User: The target is a carboxymuconolactone decarboxylase-like domain-containing protein from unclassified Candidatus Rokubacteria.

Target sequence: MSDDRYQVGLGIKRRLFGEGKEHPVPAGHLAEELLRYTDEWVFGHVYTRPGLDLKTRSMLTVAALTVLGKDDYLRRHIQGALHVGVTPEELKEILMQMAFYGGIPCALKGLRIAHEEITAREQARG

Starting nanobody, numbered sequentially: EVQLVESGGGVVQPGGSLRLSCVASRIDFSDNAMAWYRQTPGNQRDWLATILSDGTAYYADSVKGRFTVSRDNAKNTVYLQMNSLRPEDTALYYCRDWDNGYWGQGTLVTVSS

Folding the sequences together gives this model.
Amino acid sequence: MSDDRYQVGLGIKRRLFGEGKEHPVPAGHLAEELLRYTDEWVFGHVYTRPGLDLKTRSMLTVAALTVLGKDDYLRRHIQGALHVGVTPEELKEILMQMAFYGGIPCALKGLRIAHEEITAREQARG
Amino acid sequence: EVQLVESGGGVVQPGGSLRLSCVASRIDFSDNAMAWYRQTPGNQRDWLATILSDGTAYYADSVKGRFTVSRDNAKNTVYLQMNSLRPEDTALYYCRDWDNGYWGQGTLVTVSS
């Protein structure tokens, strides 16, 4: 049973971040088990629930990470949000809104990170 | 009472194909993820595939490329198309409501000469 959730969770991570972008943790790392639990429970349980689609869940995650100030995770989830069809304008609207729940400095930092990722994505496309 | 009923099992030669169906009653599963499992005697049920409410599907490595899960929400039915069957695919096949945990009674698939 838990292996089914883990495998579906990995599939959802590939949908969210792109094929080959799972970024596995090396065996023996202190966080190995916790990262596996995240794959199983966040992605294999919560993200399989029908109430919100993947794009909407990605937008909520970006909002939460902005307010929490978790820059490395925020950057990764902005990359994922763009991959699943969140537009640059939608990202801007999320971050503008979060200024009033997490403070203006967190939103400005989030806007910088989003701008960097939007620019990088546009340059890669061509 | 919620009821999941699998059908379409039978005897088939190696390399053959079968399509399994699972019909739900007393539950509208149009919002639910649905899954297929199989079991051989004395073993745990092995996960095969899950299909989300939007039709997105995920597969165990052992069946990827050979099995296809699909759904017809209007008929409250989920399907498992099994191609290139092998003797090791012989098992009792179950559908499951992924979100609520309900199981069907199973349908037997036998792959032998």
């Amino acid at each position: 049973m838990s292996d089914d959730r883990y495998q579906v969770g990995l599939g959802i991570k590939r949908r969210l971040f792109g094929e080959g972008k799972e970024h596995p943790v090396p065996a023996g790392h202190l966080a190995e088990e916790l990262l596996r639990y995240t794959d199983e429970w966040v992605f294999g349980h919560v993200y399989t629930r029908p109430g919100l689609d993947l794009k909407t869940r990605s937008m909520l995650t970006v909002a939460a990470l902005t307010v929490l100030g978790k820059d490395d995770y925020l950057r990764r989830h902005i990359q994922g949000a763009l991959h699943v069809g969140v537009t640059p304008e939608e990202l801007k609207e999320i971050l503008m809104q979060m200024a009033f729940y997490g403070g203006i400095p967190c939103a400005l930092k989030g806007l910088r990170i989003a701008h960097e990722e939007i620019t990088a994505r546009e340059q890669a496309r061509g | 009472e919620v009821q999941l009923v699998e059908s379409g099992g039978g005897v088939v030669q190696p390399g053959g194909s079968l399509r399994l169906s699972c019909v739900a009653s007393r539950i509208d599963f149009s919002d639910n993820a649905m899954a297929w499992y199989r079991q051989t005697p004395g073993n745990q049920r092995d996960w095969l595939a899950t299909i989300l409410s939007d039709g997105t599907a995920y597969y165990a490595d052992s069946v990827k490329g050979r099995f296809t899960v699909s759904r017809d929400n209007a008929k409250n039915t989920v399907y498992l198309q099994m191609n290139s069957l092998r003797p090791e695919d012989t098992a009792l096949y179950y559908c499951r409501d992924w979100d609520n945990g309900y199981w069907g009674q199973g349908t037997l698939v036998t792959v032998s000469s």

Reply: All structures and outcomes here are computed predictions, with nothing measured in an assay.

User: The first step combines Y58F in CDR2 with D99Q in CDR3. What happens?

Reply: The binder's Tyr58 lies against the target's helical Val8, Gly11, Ile12 and Arg15, hydrogen-bonding to the arginine, while Asp99 grazes the target's Thr48 and Pro50. The modelled interface improves, making this the running best. Phe58 keeps the packing without the hydrogen bond, and Gln99 hydrogen-bonds to Thr48, including its backbone. Glutamine's longer reach may help, but neither mutation is tested alone.

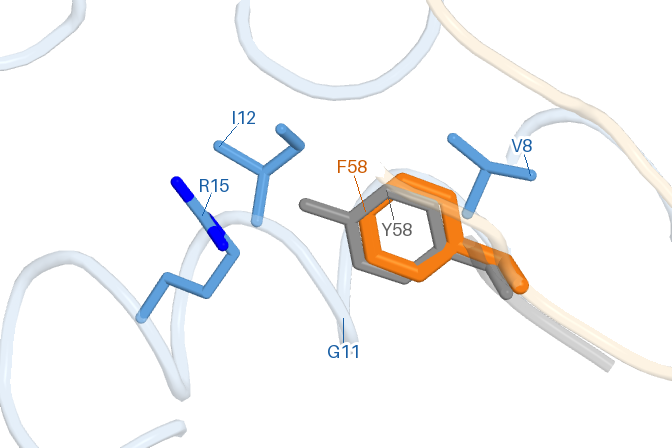
Y58F beside the target's Val8, Gly11, Ile12 and Arg15, with the old side chain gray, the new one orange and target residues blue. Only one of the repeated predictions is pictured each time, with dashes for its possible hydrogen bonds; the text follows the consensus of the predictions, so the two can differ.

User: What about D31T in CDR1 with F58N?

Reply: Asp31 rests on the target's Pro50, and Phe58 covers the helix around Val8. The design ranks far worse, with no reliable placement on the target. Small, polar asparagine probably cannot cover that largely nonpolar patch, though Thr31 may contribute.

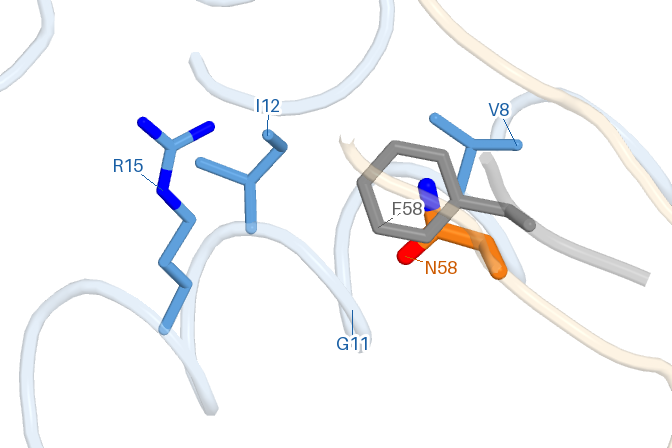
F58N with the target's Val8, Gly11, Ile12 and Arg15.

User: And D31G, W98Q and Q99F together?

Reply: Asp31 meets the target's Pro50, and Gln99 bonds to its Thr48. The binder's Trp98 lies against Asp4, Arg5 and Val8, hydrogen-bonding to Arg5 through its backbone and also to Thr48. The modelled interface deteriorates sharply, leaving no trustworthy pose. Losing both a broad ring and Gln99's polar group is a plausible cause.

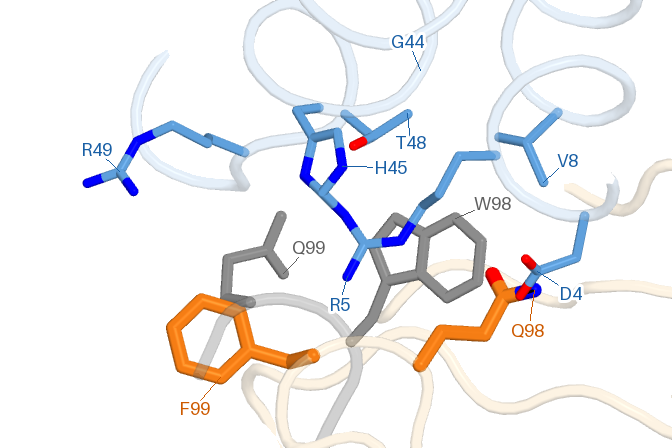
W98Q and Q99F near the target's Asp4, Arg5, Val8 and Thr48.

User: How do L52E and T56D in CDR2 fare with R96K in CDR3?

Reply: Leu52 sits against the target's Thr48, Thr56 against its Arg15, and Arg96 just brushes its Asp4. This combination ranks much worse, and its position is uncertain. Glutamate may put a charge where nonpolar packing is needed, but this step cannot separate the mutations.

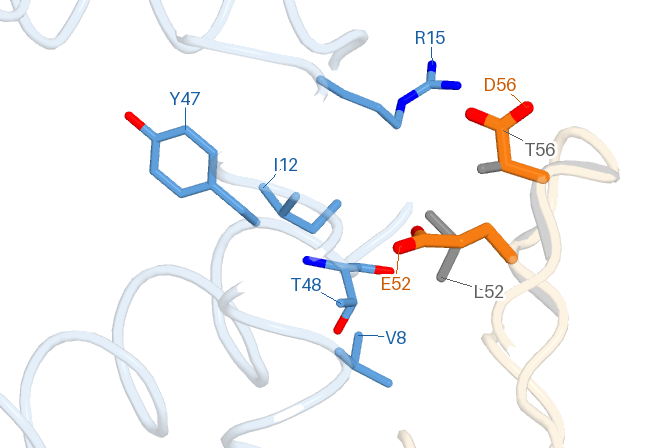
L52E and T56D overlaid on the earlier pose, near the target's Arg15 and Thr48.

User: What does N100D do?

Reply: Asn100, in CDR3, has no lasting contact with the target. The ranking is essentially unchanged, so the mutation is not kept. Asp100 finds no partner either, which probably explains why the charge matters little.

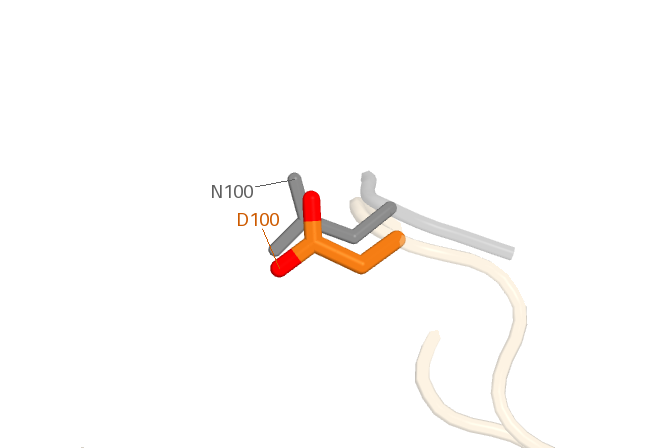
N100D, with no target residue close enough to draw.

User: Suppose the mutations are D31Y, S53F and F58K.

Reply: Asp31 contacts the target's Pro50, CDR2's Ser53 skims it, and Phe58 covers the helix. The result ranks far worse, with no dependable pose. Lysine gives up the ring and brings positive charge near the target's Arg14 and Arg15, while the new aromatics might crowd Pro50.

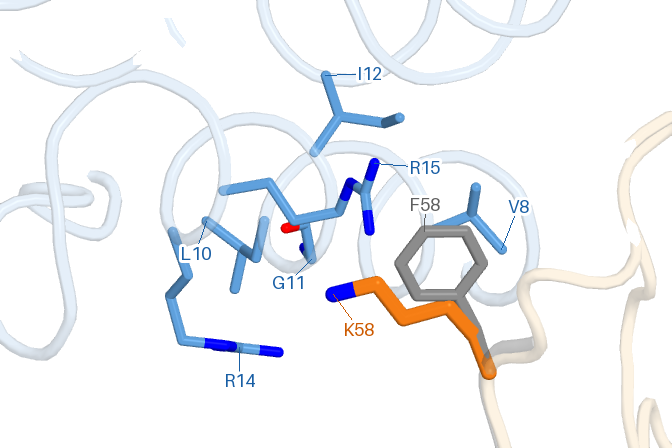
F58K overlaid on the earlier pose, near the target's Val8, Ile12, Arg14 and Arg15.

User: What about D31H, L52I and F58L?

Reply: The old residues touch the target's Pro50, Thr48 and the Val8 helix, respectively. The modelled interface deteriorates greatly. His31 and Ile52 keep their partners, and Gln99 gains contact with Pro50, but Leu58 no longer reaches Arg15. Shape may matter as well as hydrophobicity, although the contacts hardly explain so large a drop.

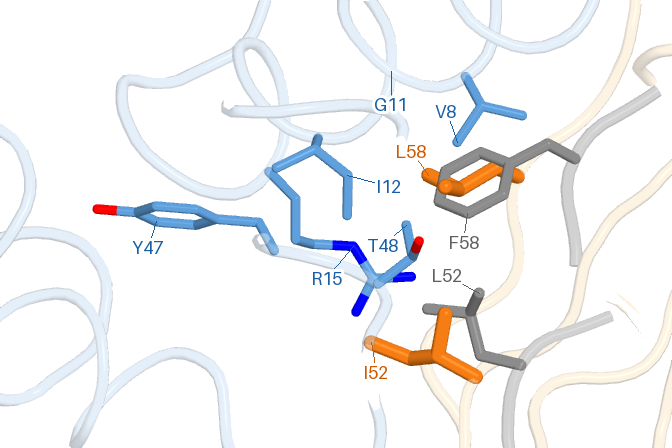
F58L and L52I with the target's Val8, Gly11, Ile12, Arg15 and Thr48.

User: And L52S alone?

Reply: Leu52 leans on the target's Thr48. With serine, the design ranks far worse and cannot be placed confidently. This isolates position 52: a short, polar side chain probably leaves a gap where leucine supplies nonpolar bulk.

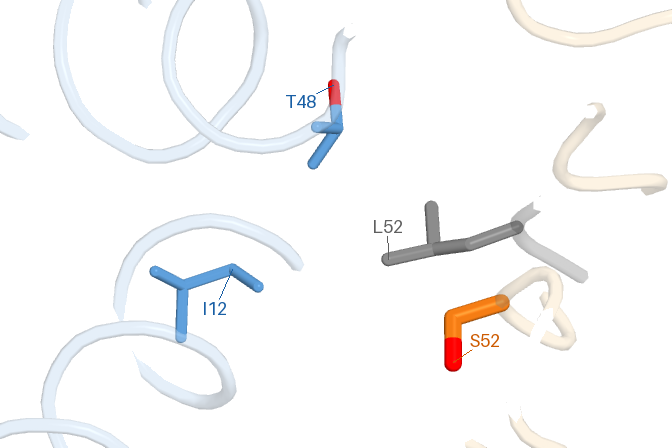
L52S beside the target's Ile12 and Thr48.

User: How does R96K do by itself?

Reply: Arg96 has only a glancing contact with the target's Asp4. The design ranks about level, and the running best stands. Lys96 makes no stable contact, while Trp98 shifts its hydrogen bond from Thr48 to Asp4 and rests against Thr48. Position 96 seems peripheral, so R96K is unlikely to explain the earlier triple mutant.

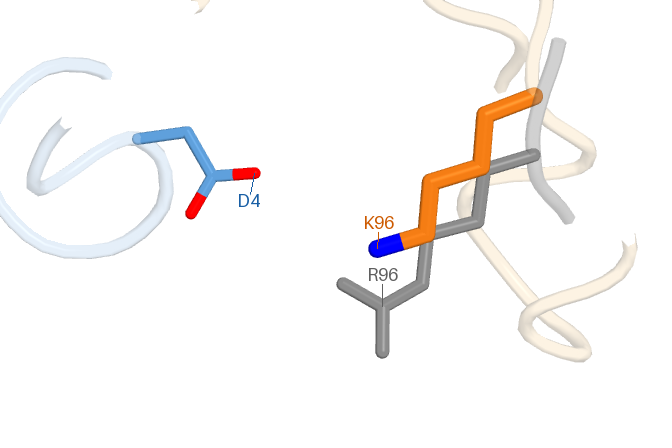
R96K near the target's Asp4.

User: What comes of pairing L52E with F58M?

Reply: Leu52 meets the target's Thr48, and Phe58 spans Val8, Gly11, Ile12 and Arg15. The modelled interface deteriorates severely, and no convincing pose emerges. Glutamate's charge may be costly to bury, and flexible methionine may replace a flat ring poorly; either could suffice.

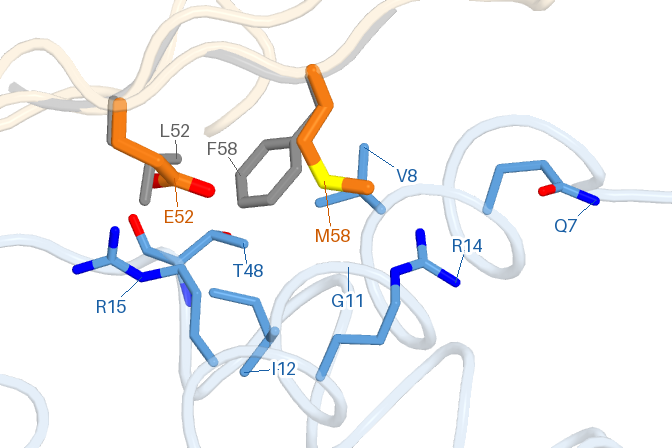
F58M and L52E overlaid on the earlier pose, near the target's Val8, Ile12, Arg15 and Thr48.

User: And A33L, S53L and F58Q?

Reply: CDR1's Ala33 lightly touches the target's Thr48, Ser53 grazes its Pro50, and Phe58 covers the helix. The variant ranks much worse, without a reliable pose. Polar glutamine likely suits Val8 and Ile12 poorly, and the leucines may add unwelcome bulk.

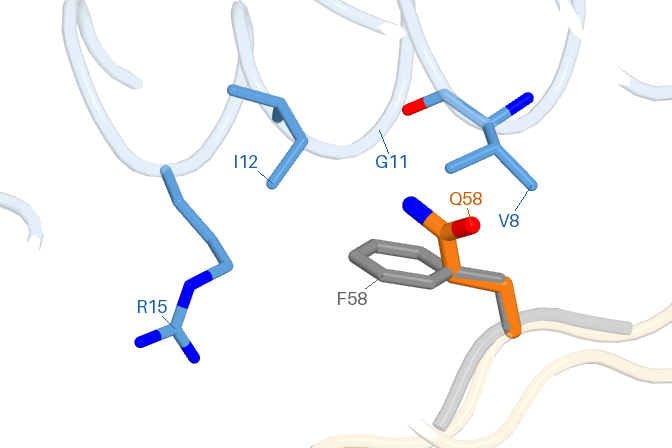
F58Q overlaid on the earlier pose, with the target's Val8, Gly11, Ile12 and Arg15.

User: What does T56D do alone?

Reply: Thr56 lies against the target's Arg15. The design ranks better and becomes the running best. Asp56 keeps that contact and adds a salt bridge, and the backbone of the binder's Ala57 hydrogen-bonds to Arg15 too. Trp98 again moves its hydrogen bond from Thr48 to Asp4. Charge pairing probably explains the gain, which leaves L52E the main suspect in the earlier combination with T56D and R96K.

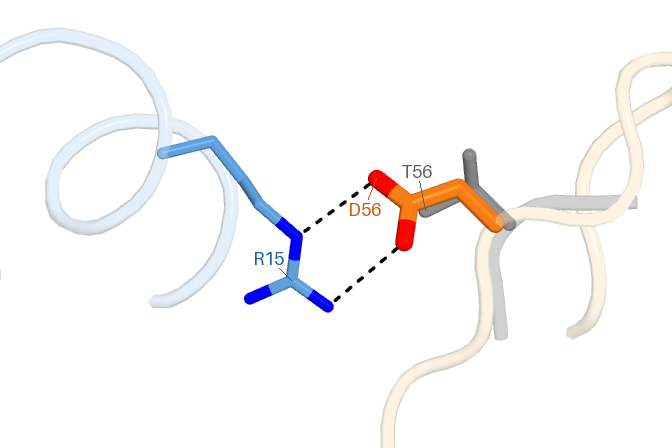
T56D beside the target's Arg15.

User: From there, what about N32K with D56A?

Reply: CDR1's Asn32 has no steady partner, while Asp56 forms the salt bridge to the target's Arg15. The ranking barely moves, and neither mutation is kept. Lys32 stays uninvolved, and Ala56 still touches Arg15. Ala57 loses its hydrogen bond, but the binder's Asp54 takes over the salt bridge, which may compensate.

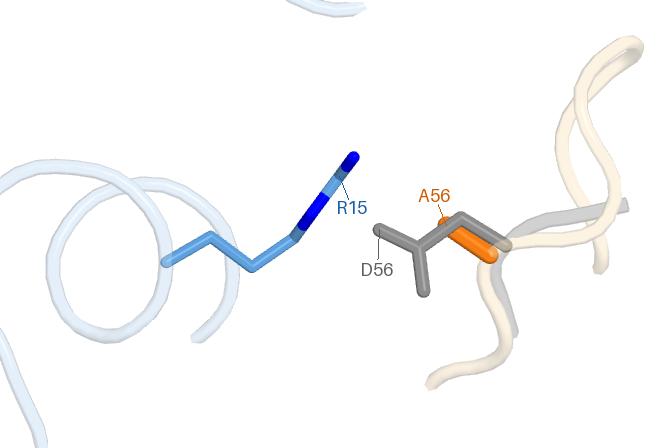
D56A beside the target's Arg15.

User: How about D31R, N32K and A33G, all in CDR1?

Reply: In the running best, Asp31 only skims the target's Pro50, and Asn32 and Ala33 make no lasting contact. The modelled interface improves, and all three carry forward. Arg31 brushes Pro50 and Gly51, while Lys32 and Gly33 have no steady partners. Trp98's hydrogen bond returns from Asp4 to Thr48, and Gln99 regains one to Thr48's backbone. The contacts do not clearly explain the gain; an indirect effect on the loops is possible.

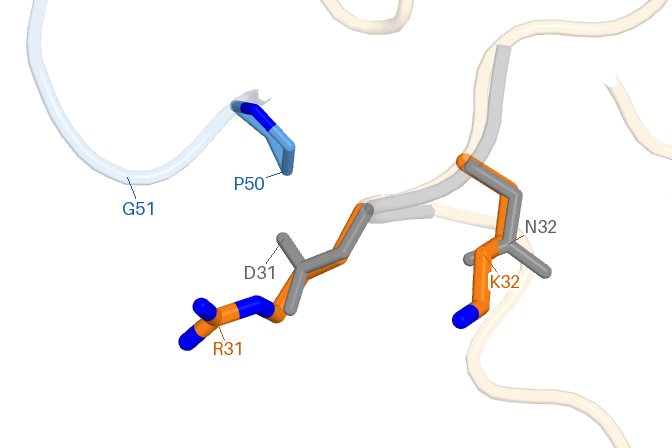
D31R and N32K near the target's Pro50 and Gly51.

User: What happens with R31Y and L52I?

Reply: Arg31 grazes the target's Pro50 and Gly51, and Leu52 sits against its Thr48. The pair ranks far worse. Tyr31 rests on Pro50 and Ile52 still meets Thr48, so the contacts offer little explanation. Both variants containing Ile52 drop steeply, suggesting its branching near the backbone fits poorly, though it is never tested alone.

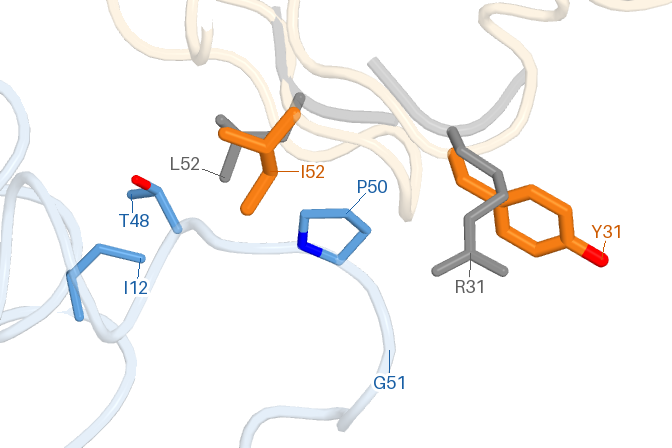
L52I and R31Y with the target's Ile12, Thr48, Pro50 and Gly51.

User: And L52Y with D56T?

Reply: Leu52 contacts the target's Thr48, and Asp56 pairs with its Arg15. The modelled interface deteriorates sharply, leaving the pose uncertain. Earlier designs hold a pose with Thr56, so the likelier cause is tyrosine being too large for leucine's space.

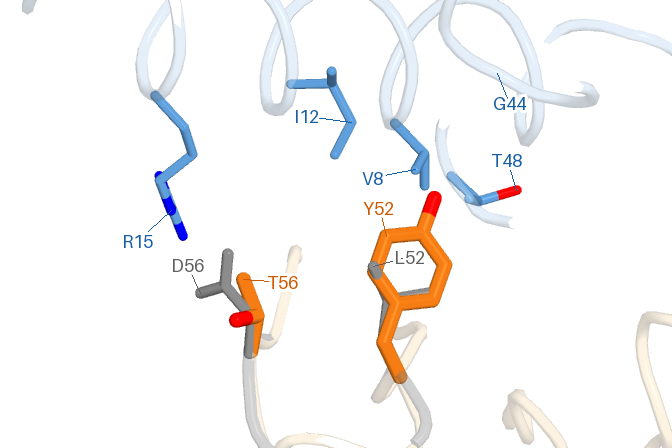
L52Y and D56T overlaid on the earlier pose, near the target's Ile12, Arg15 and Thr48.

User: What about S53L, D56A and F58Y?

Reply: Ser53 skims the target's Pro50, Asp56 pairs with its Arg15, and Phe58 covers the helix. The design ranks much worse. Leu53 presses against Pro50, Ala56 hardly reaches Arg15, and Tyr58 hydrogen-bonds to that arginine instead of lying against it. Asp54 again supplies the salt bridge, and Ala57's bond is lost. Since Ala56 and Tyr58 each appear in earlier designs without such a drop, Leu53 or the combination may be responsible.

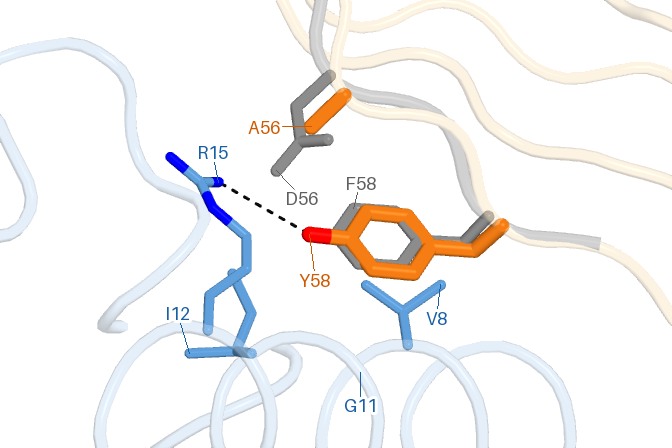
F58Y and D56A with the target's Val8, Gly11, Ile12 and Arg15.

User: Which design is best overall?

Reply: The one carrying D31R, N32K, A33G, T56D, Y58F and D99Q. It ranks far better than the start, and its interface is predicted with confidence.

Final sequence: EVQLVESGGGVVQPGGSLRLSCVASRIDFSRKGMAWYRQTPGNQRDWLATILSDGDAFYADSVKGRFTVSRDNAKNTVYLQMNSLRPEDTALYYCRDWQNGYWGQGTLVTVSS

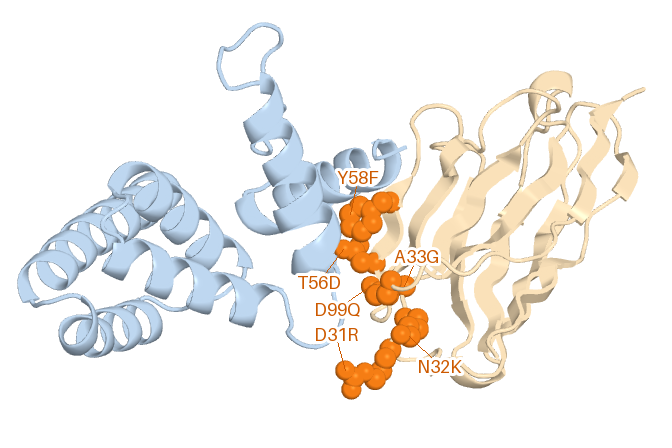
The final complex, with the target pale blue, the binder pale orange and side chains that differ from the start as orange spheres.

User: What does this target want from a binder?

Reply: The predictions favor an aromatic ring at binder position 58, phenylalanine in the best design, over the target's Val8, Gly11, Ile12 and Arg15. They favor leucine at 52 against Thr48, and an acidic partner for Arg15, preferably Asp56. In CDR3, Trp98 spans Asp4, Arg5, Val8 and Thr48, while Gln99 offers Thr48 a hydrogen bond.

The framework contributes too, with Tyr37 bonding to the target's Asp4 and Trp47 lying against Asp4, Gln7 and Val8, though neither is varied. The binder's Lys64 sits near the target's Arg14, a possible repulsion that goes untested. Arg31, Lys32 and Gly33 are favored as a set, and positions 96 and 100 tolerate the similar residues tried.

The predictions argue against replacing Leu52, most directly with serine. They also disfavor non-aromatic residues at 58, bulky ones at 53, and losing Trp98 and Gln99, although that evidence comes only from combined mutations.